The target is dynein light chain from Panagrolaimus sp. JU765.

Target sequence: MSSPKTGKPMLRKSLNLSEDVTKAALELVGKAVDGRRNYVDMAEFIKKTFDTKFGGVWAVFVCKNGGSYVPNDKGEVVVDLDDLMFTIIKCRDAR

Starting minibinder: DDVLVFSFNASGRMTKEDWELVKRTAFRKLKQAFKDDPEKLEKLERAVSRIFEEAAKKGRPIQIDIQELLDRLAAAQ

Folding the sequences together gives this model.
Amino acid sequence: MSSPKTGKPMLRKSLNLSEDVTKAALELVGKAVDGRRNYVDMAEFIKKTFDTKFGGVWAVFVCKNGGSYVPNDKGEVVVDLDDLMFTIIKCRDAR
Amino acid sequence: DDVLVFSFNASGRMTKEDWELVKRTAFRKLKQAFKDDPEKLEKLERAVSRIFEEAAKKGRPIQIDIQELLDRLAAAQ
């Protein structure tokens, strides 16, 4: 069976987050860019999906043409897709 | 067009601690992105602080597009 030839989101960093959350980030970044042209809409899609799926409070940043990191000791996952860098941060744990 | 553009969306019920984390993250990203242009950074930090203050007062989610802020700051000059 032929496999799709899609440029896939690339994991740059995953800290203090489960494997399931990390996989979801990669999947959702791909979906976010596929149907959206506004970076705010991309961030909103990922944030709302993460809040619903995993609970807690999440923040999402979308950056273009530049690497930046945010040192924190909560959960963080960073995904690259083309010239975009998505930073997804757990602000509050789901208890 | 090679200018760093970022935006973020934080929504839902936010405690003071949640707001502080998001603010700290946003300001660190701004400082990293604009460390070579302190006048622009100062204008952006003031604008972002104002947005955070208004959102905290009204209990609204924050959506900030830094490129939009840059465009507004340029137009105001």
């Amino acid at each position: 069976m032929s496999s799709p030839k899609t440029g896939k989101p690339m994991l740059r960093k995953s800290l203090n987050l489960s494997e399931d959350v990390t996989k979801a980030a990669l999947e959702l970044v791909g979906k976010a860019v596929d149907g959206r042209r506004n970076y705010v809409d991309m961030a909103e899609f990922i944030k709302k999906t993460f809040d619903t799926k995993f609970g807690g409070v999440w923040a999402v940043f979308v950056c273009k043409n530049g690497g930046s990191y945010v040192p924190n000791d909560k959960g963080e996952v960073v995904v690259d897709l083309d010239d975009l860098m998505f930073t997804i941060i757990k602000c509050r744990d789901a208890r | 067009d090679d200018v760093l553009v970022f935006s973020f969306n934080a929504s839902g019920r936010m405690t003071k601690e949640d707001w502080e984390l998001v603010k700290r993250t946003a300001f660190r990203k701004l400082k990293q992105a604009f460390k070579d242009d302190p006048e622009k950074l100062e204008k952006l930090e003031r604008a972002v602080s104002r947005i955070f203050e208004e959102a905290a007062k009204k209990g609204r989610p924050i959506q900030i597009d830094i490129q939009e802020l840059l465009d507004r700051l340029a137009a105001a000059q």

All structures and effects on binding here are a prediction model's presumably reasonable guesses, not measurements.

With F6V/K29F in place, predicted binding is stronger than for the starting design. In the binder's first helix, F29 gives up lysine's hydrogen bonds to target S68 and T87 but adds M85 to its contacts with F61 and C63. The smaller V6, in the first strand, keeps target F61 and leaves C63. An aromatic ring plausibly suits this hydrophobic patch, though neither mutation is tested alone. This variant becomes the working design.

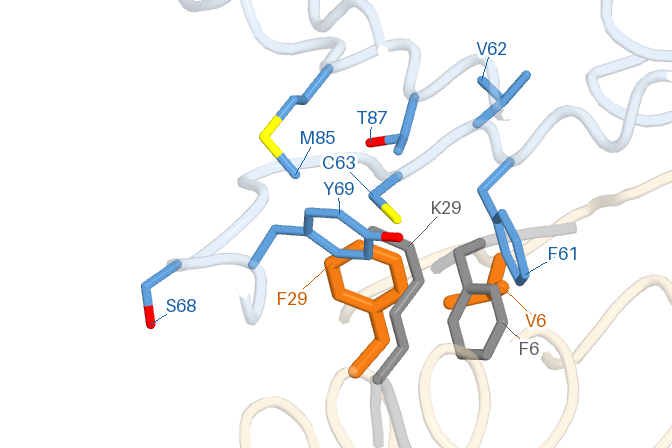
K29F and F6V near target F61, C63 and M85, with old side chains gray, new ones orange and target residues blue. Throughout, dashed lines are the polar contacts of just the one model drawn; the discussion ignores those that don't recur across predictions.

The A10Y/R13H variant is set against the working design, and its predicted binding is inferior. Both positions lie in the loop after the first strand. Y10 gains packing on target V57, but H13, shorter and mostly neutral, loses the salt bridge to target D93 and shifts its backbone hydrogen bond from A94 to R92. Neither mutation is kept.

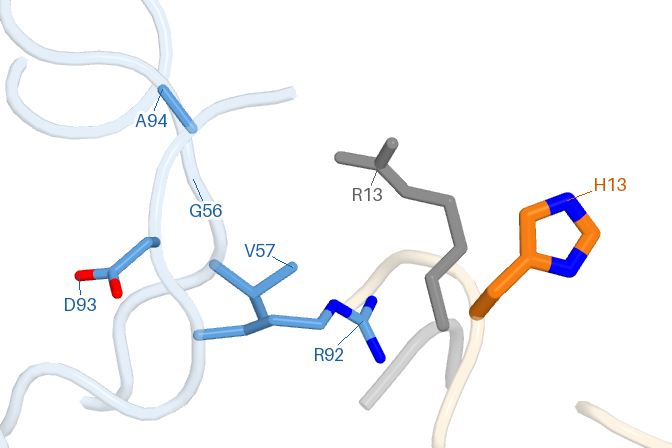
R13H beside target R92, D93 and A94.

With F8Q/E17W in place, the binder is predicted to underperform the working design by far. Strand residue F8 had rested on target F61, while helix residue E17 paired with target K74 and R92. Losing both hydrophobic packing and a complementary charge could be costly, but the variant cannot be placed reliably, so its contacts are unknown.

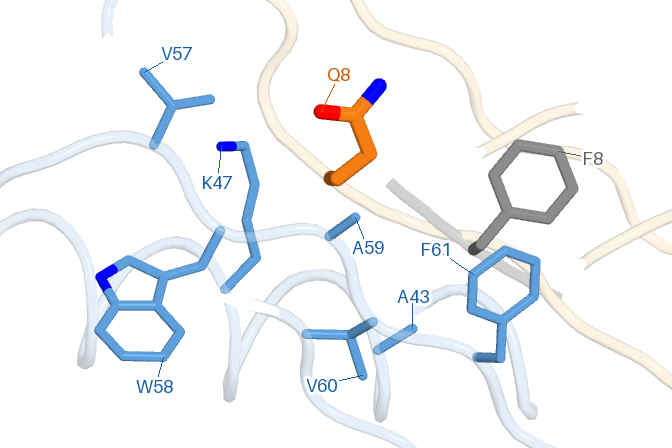
F8Q, overlaid on the earlier design's pose, near target A59, V60 and F61.

In the D2E/A10Y mutant, modelled binding is diminished. Near the binder's N-terminus, the longer E2 trades a salt bridge with target K64 for a hydrogen bond to N65. Y10 reaches target V57 and R92, but binder R13 lets go of target D93 and A94. Both trials with Y10 lose these links, so its bulk may disturb the loop.

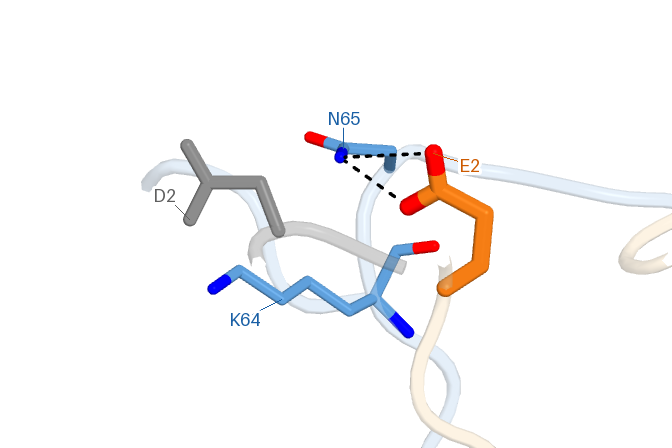
D2E beside target K64 and N65, with the old binder overlaid on the new pose.

The binder is next modified through R13V/I64V, and its predicted affinity falls. V13 has no charge to offer target D93, and the neighboring binder residues M14 and T15 lose packing on target C91 and A94. In the second strand, shortening I64 removes only a glancing contact with target V40, which makes the loop the likelier cause.

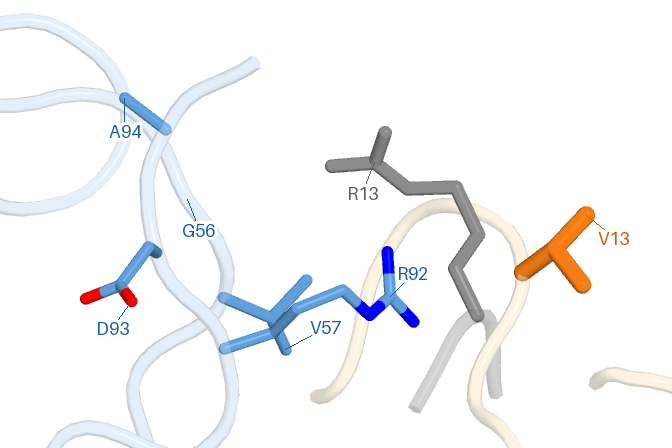
R13V near target V57, R92, D93 and A94.

For the T15L/D65I variant, the computed strength of binding shrinks sharply. Loop residue L15 keeps target R92 but loses A94, and I65, in the second strand, comes away from target V40. The salt bridges from binder R13 to target D93 and binder E17 to target K74 also disappear. Here, more hydrophobic side chains bring no extra packing.

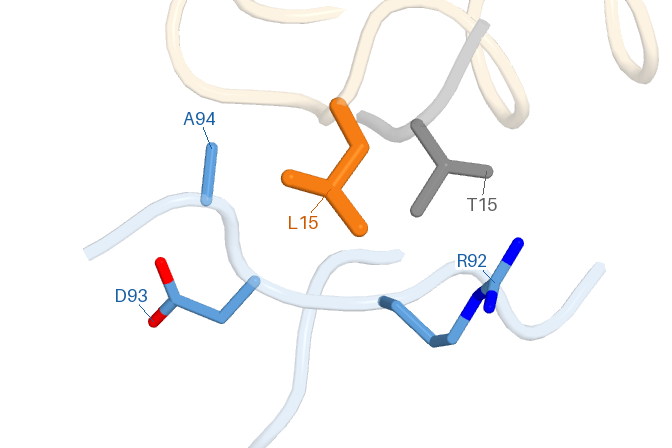
T15L alongside target R92, D93 and A94.

With S7A/F8K/L21F/Q63D in place, predicted binding is weaker than for the working design. In the first strand, A7 lacks the earlier backbone hydrogen bond to target V62, and K8 moves from target F61 to E44. Helix residue F21 adds target I89, but second-strand D63 loses the hydrogen bond to target E44, which may repel its negative charge. The four effects cannot be separated.

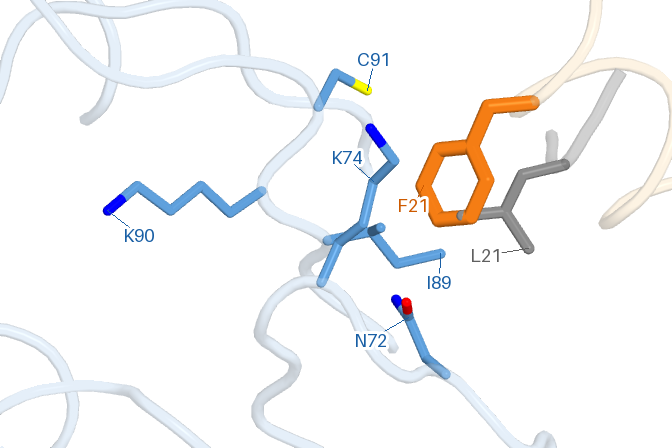
L21F among target N72, K74 and I89.

Set against the working design, the F8L/D18N variant is computed to be the inferior binder. L8 sits against target A59 instead of F61. In the first helix, N18 still hydrogen-bonds to the backbone of target R92, but a neutral amide cannot keep the salt bridges to K74 and R92. That suggests charge matters here, although the lost ring at position 8 may contribute.

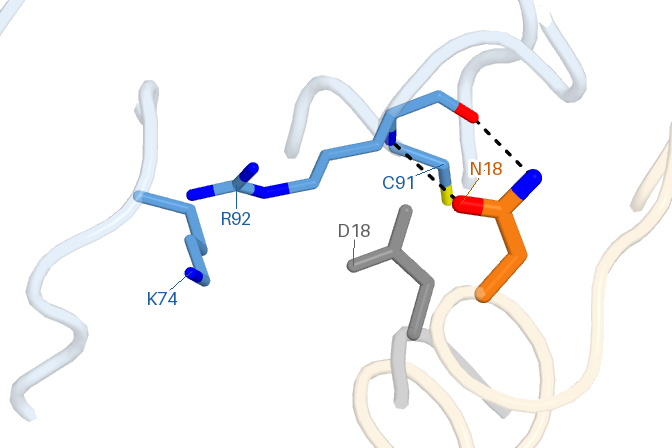
D18N beside target K74, C91 and R92.

With D2Y/Q32R in place, the binder is expected to underperform the working design. Y2 lies against target N65, without the salt bridge to K64. In the first helix, Q32 had hydrogen-bonded to target S68, whereas the longer R32 only grazes Y69. New packing from binder residues 3 to 5 apparently does not make up for these polar losses.

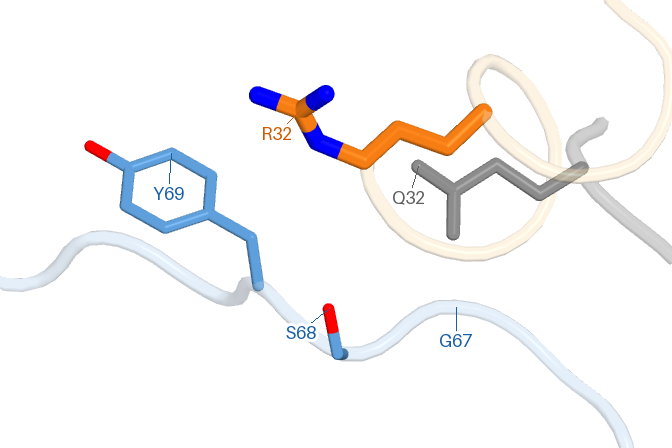
Q32R near target G67, S68 and Y69.

In the V3N/L21M mutant, predicted binding is enhanced. Helix residue M21 keeps target N72, leaves K74 and reaches P71 and I89, while binder R28 settles against target Y69. N3, like the valine it replaces, only brushes target K64. The contacts thus point to flexible methionine fitting this surface better, without proving it. Both mutations enter the working design.

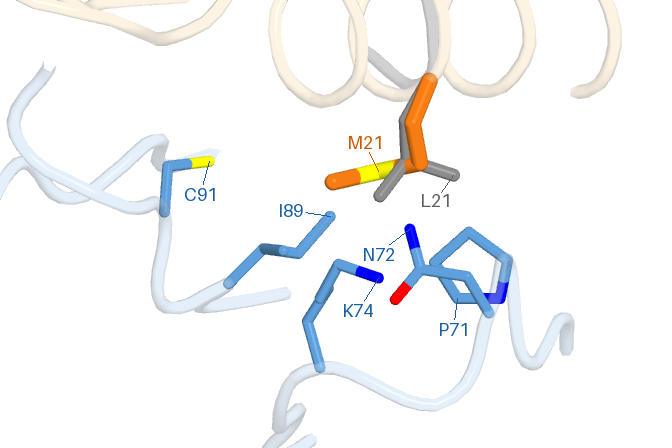
L21M among target P71, N72, K74 and I89.

When the binder is modified through R13P/I66V, its computed affinity falls. P13 preserves the backbone hydrogen bond to target A94 and touches R95, but cannot form the salt bridge with D93. Position 66, in the third helix, makes no lasting target contact with either residue, so any effect there is probably indirect. The pair is dropped.

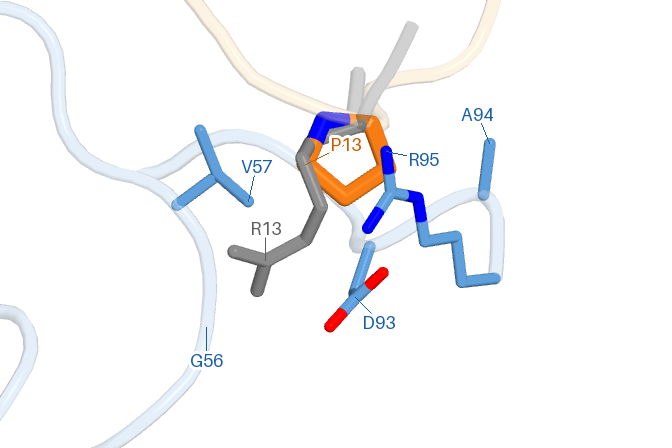
R13P beside target D93, A94 and R95.

For the V5A/R13G variant, the predicted strength of binding shrinks. Strand residue A5 still meets target Y39. G13 loses the links to target D93 and A94, and binder T15 and D18 lose their hydrogen bonds to the backbone of target R92, which G13 now bonds instead. Glycine's flexibility may let the loop rearrange.

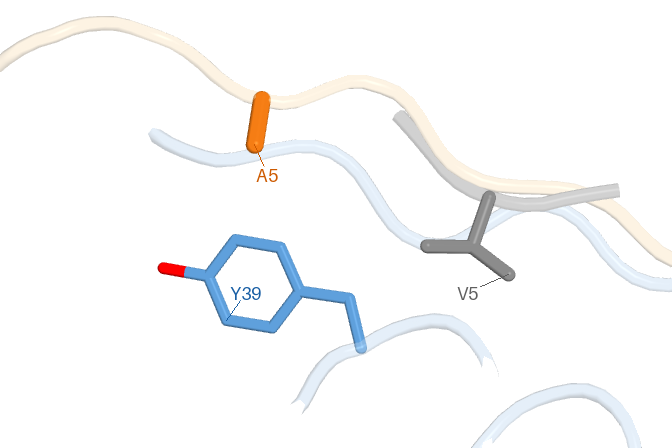
V5A beside target Y39, with the old binder overlaid on the new pose.

With V5A/R13P in place, modelled binding is weaker than for the working design. A5 again keeps target Y39, and P13 holds A94 and touches R95. The only contact lost is the salt bridge to target D93, which supports a role for arginine's side chain, although proline also constrains the backbone.

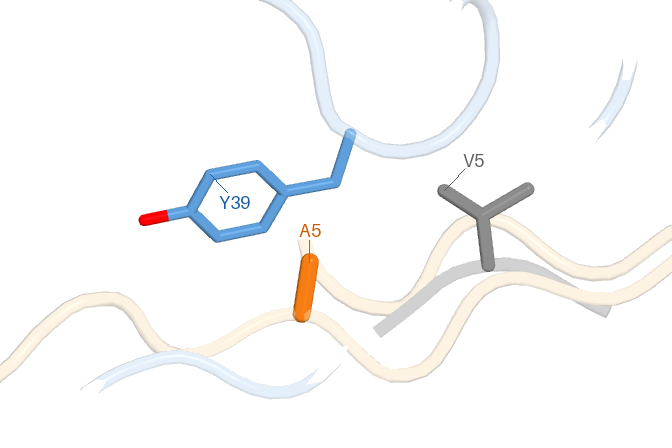
V5A and target Y39, with the earlier binder superimposed on this variant's pose.

The V5I/D65L variant is compared with the working design, and its predicted binding is inferior. The larger I5 extends from target Y39 to V40 and A43, and L65 keeps target V40. Binder R13 now lies close to target R95, where like charges could repel, but the contacts at the mutated positions do not explain the result.

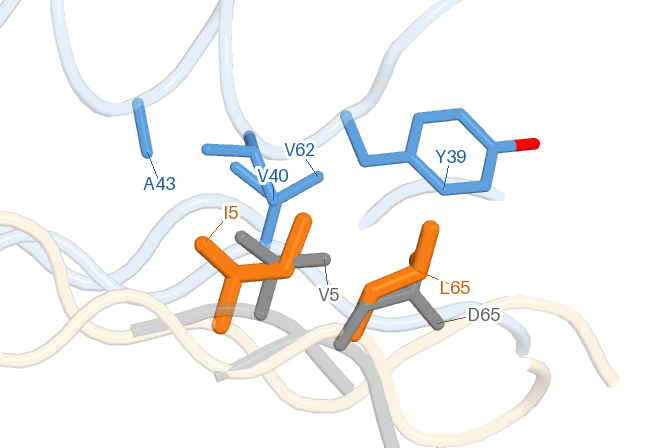
V5I and D65L near target Y39, V40 and A43.

With T25M/R28I in place, the binder is predicted to fall far short of the working design. These first-helix positions had rested on target F61 and Y69, respectively. Methionine may be too long for the space threonine fills, and branched isoleucine suits a helix less well than arginine. With no reliable placement of the variant, both ideas remain conjecture.

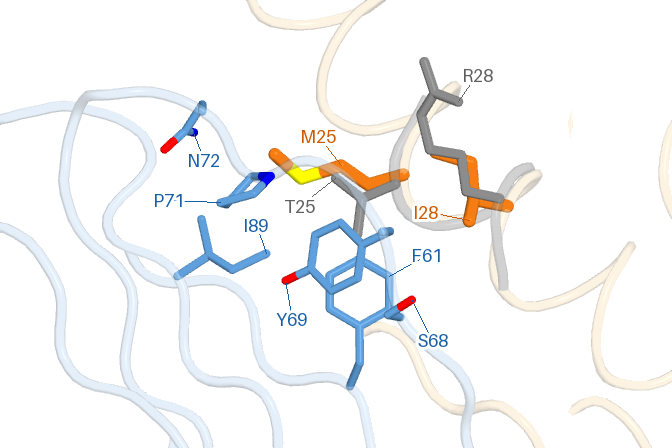
T25M and R28I with target F61, Y69 and P71.

In the D1S/V5A/S7A/R28Q mutant, computed binding is enhanced. A5 adds packing on target V40 and a backbone hydrogen bond to V62, while A7 fits against target A43 and pairs with the backbone of V60. Binder N9 gains a hydrogen bond to target K47. Q28 keeps target Y69, which binder F29 now also reaches, and S1 stays off the interface. Small side chains may let the two proteins' strands pair more closely, but each alanine has also appeared in poorer variants, so context seems to matter. All four mutations join the working design.

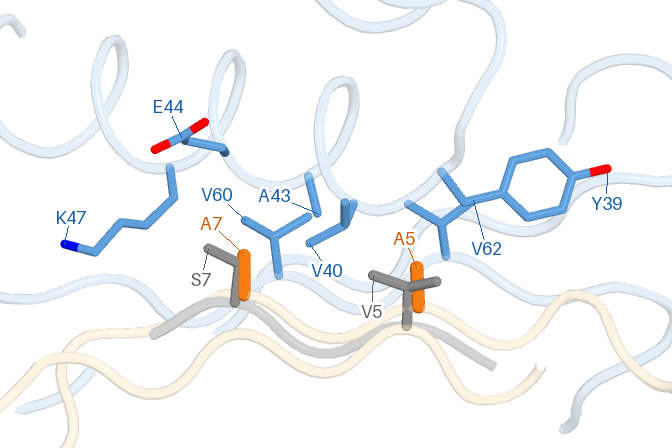
S7A and V5A along target V40, A43, V60 and V62.

The binder is then modified through F8Y/P61A, and its predicted affinity falls steeply. F8 had been packing on target A59, but Y8 finds no stable contact, and binder N9, R13 and M14 lose links to target K47, A94 and C91. Loop position 61 of the binder is off the interface before and after. Tyrosine's hydroxyl may fit poorly, though removing proline could also affect the fold.

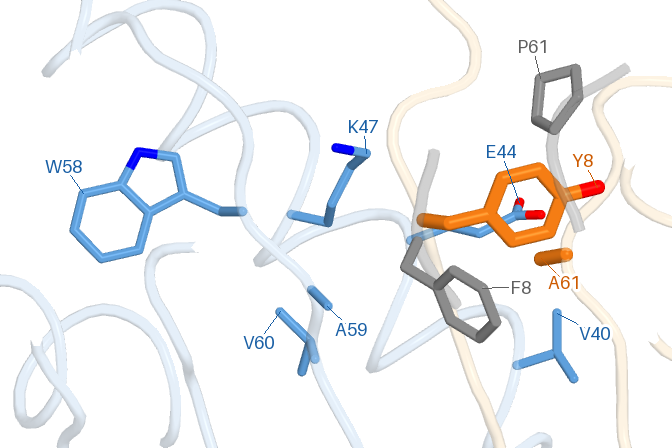
F8Y and P61A with target E44, K47 and A59.

For the F8Y/N9S variant, the expected strength of binding shrinks greatly. Y8 shifts from target A59 to K47, while the shorter loop residue S9 loses asparagine's hydrogen bond to target K47 and its packing on V57. Two large setbacks now share F8Y, which casts suspicion on the hydroxyl without isolating it.

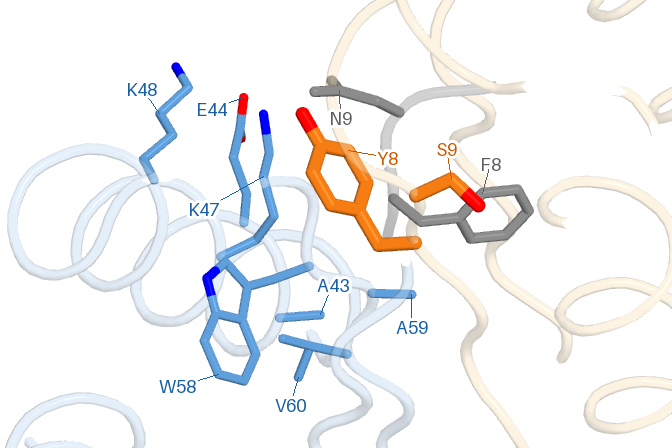
N9S and F8Y near target K47, W58 and A59.

The best design overall is therefore the working design carrying D1S/V3N/V5A/F6V/S7A/L21M/R28Q/K29F. It is predicted to bind far better than the start, with a confidently modelled interface.

Final sequence: SDNLAVAFNASGRMTKEDWEMVKRTAFQFLKQAFKDDPEKLEKLERAVSRIFEEAAKKGRPIQIDIQELLDRLAAAQ

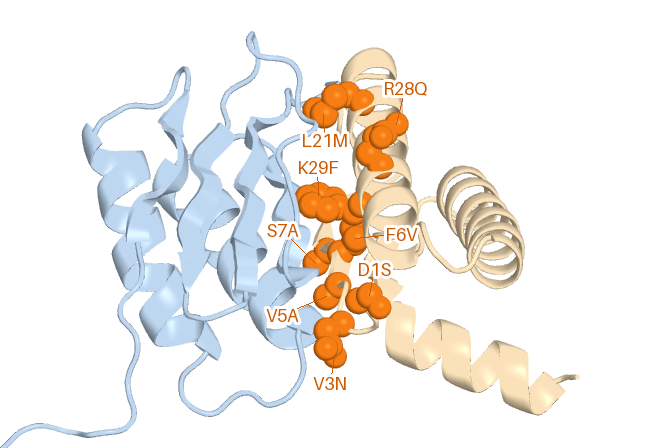
The whole final complex, with the target pale blue, the binder pale orange and side chains that differ from the start as orange spheres.

The predictions favor a binder whose first strand pairs with the backbone of target V60 and V62, with small side chains at positions 5 and 7 together, valine at 6, phenylalanine at 8 and an amide at 9 that reaches target K47. In the first helix, they favor compact V22, T25 and A26 over target F61, an aromatic residue at 29 against target F61, C63 and M85, and flexible M21 against target P71 and I89. From the second strand, polar Q63 and D65 cover target V40, with Q63 also hydrogen-bonding to target E44.

The predictions also favor acids at binder positions 17 and 18, facing target K74 and R92, and a loop in which R13, M14 and T15 follow the target's C-terminal stretch. Every variant replacing R13 fares worse, although its salt bridge to target D93 is not evident in the final model. The changes to avoid appear to be replacing F8 or R13, adding bulk at 10 or 25, neutralizing 17 or 18, and making 65 hydrophobic. Since every trial combines mutations, each of these preferences remains an inference.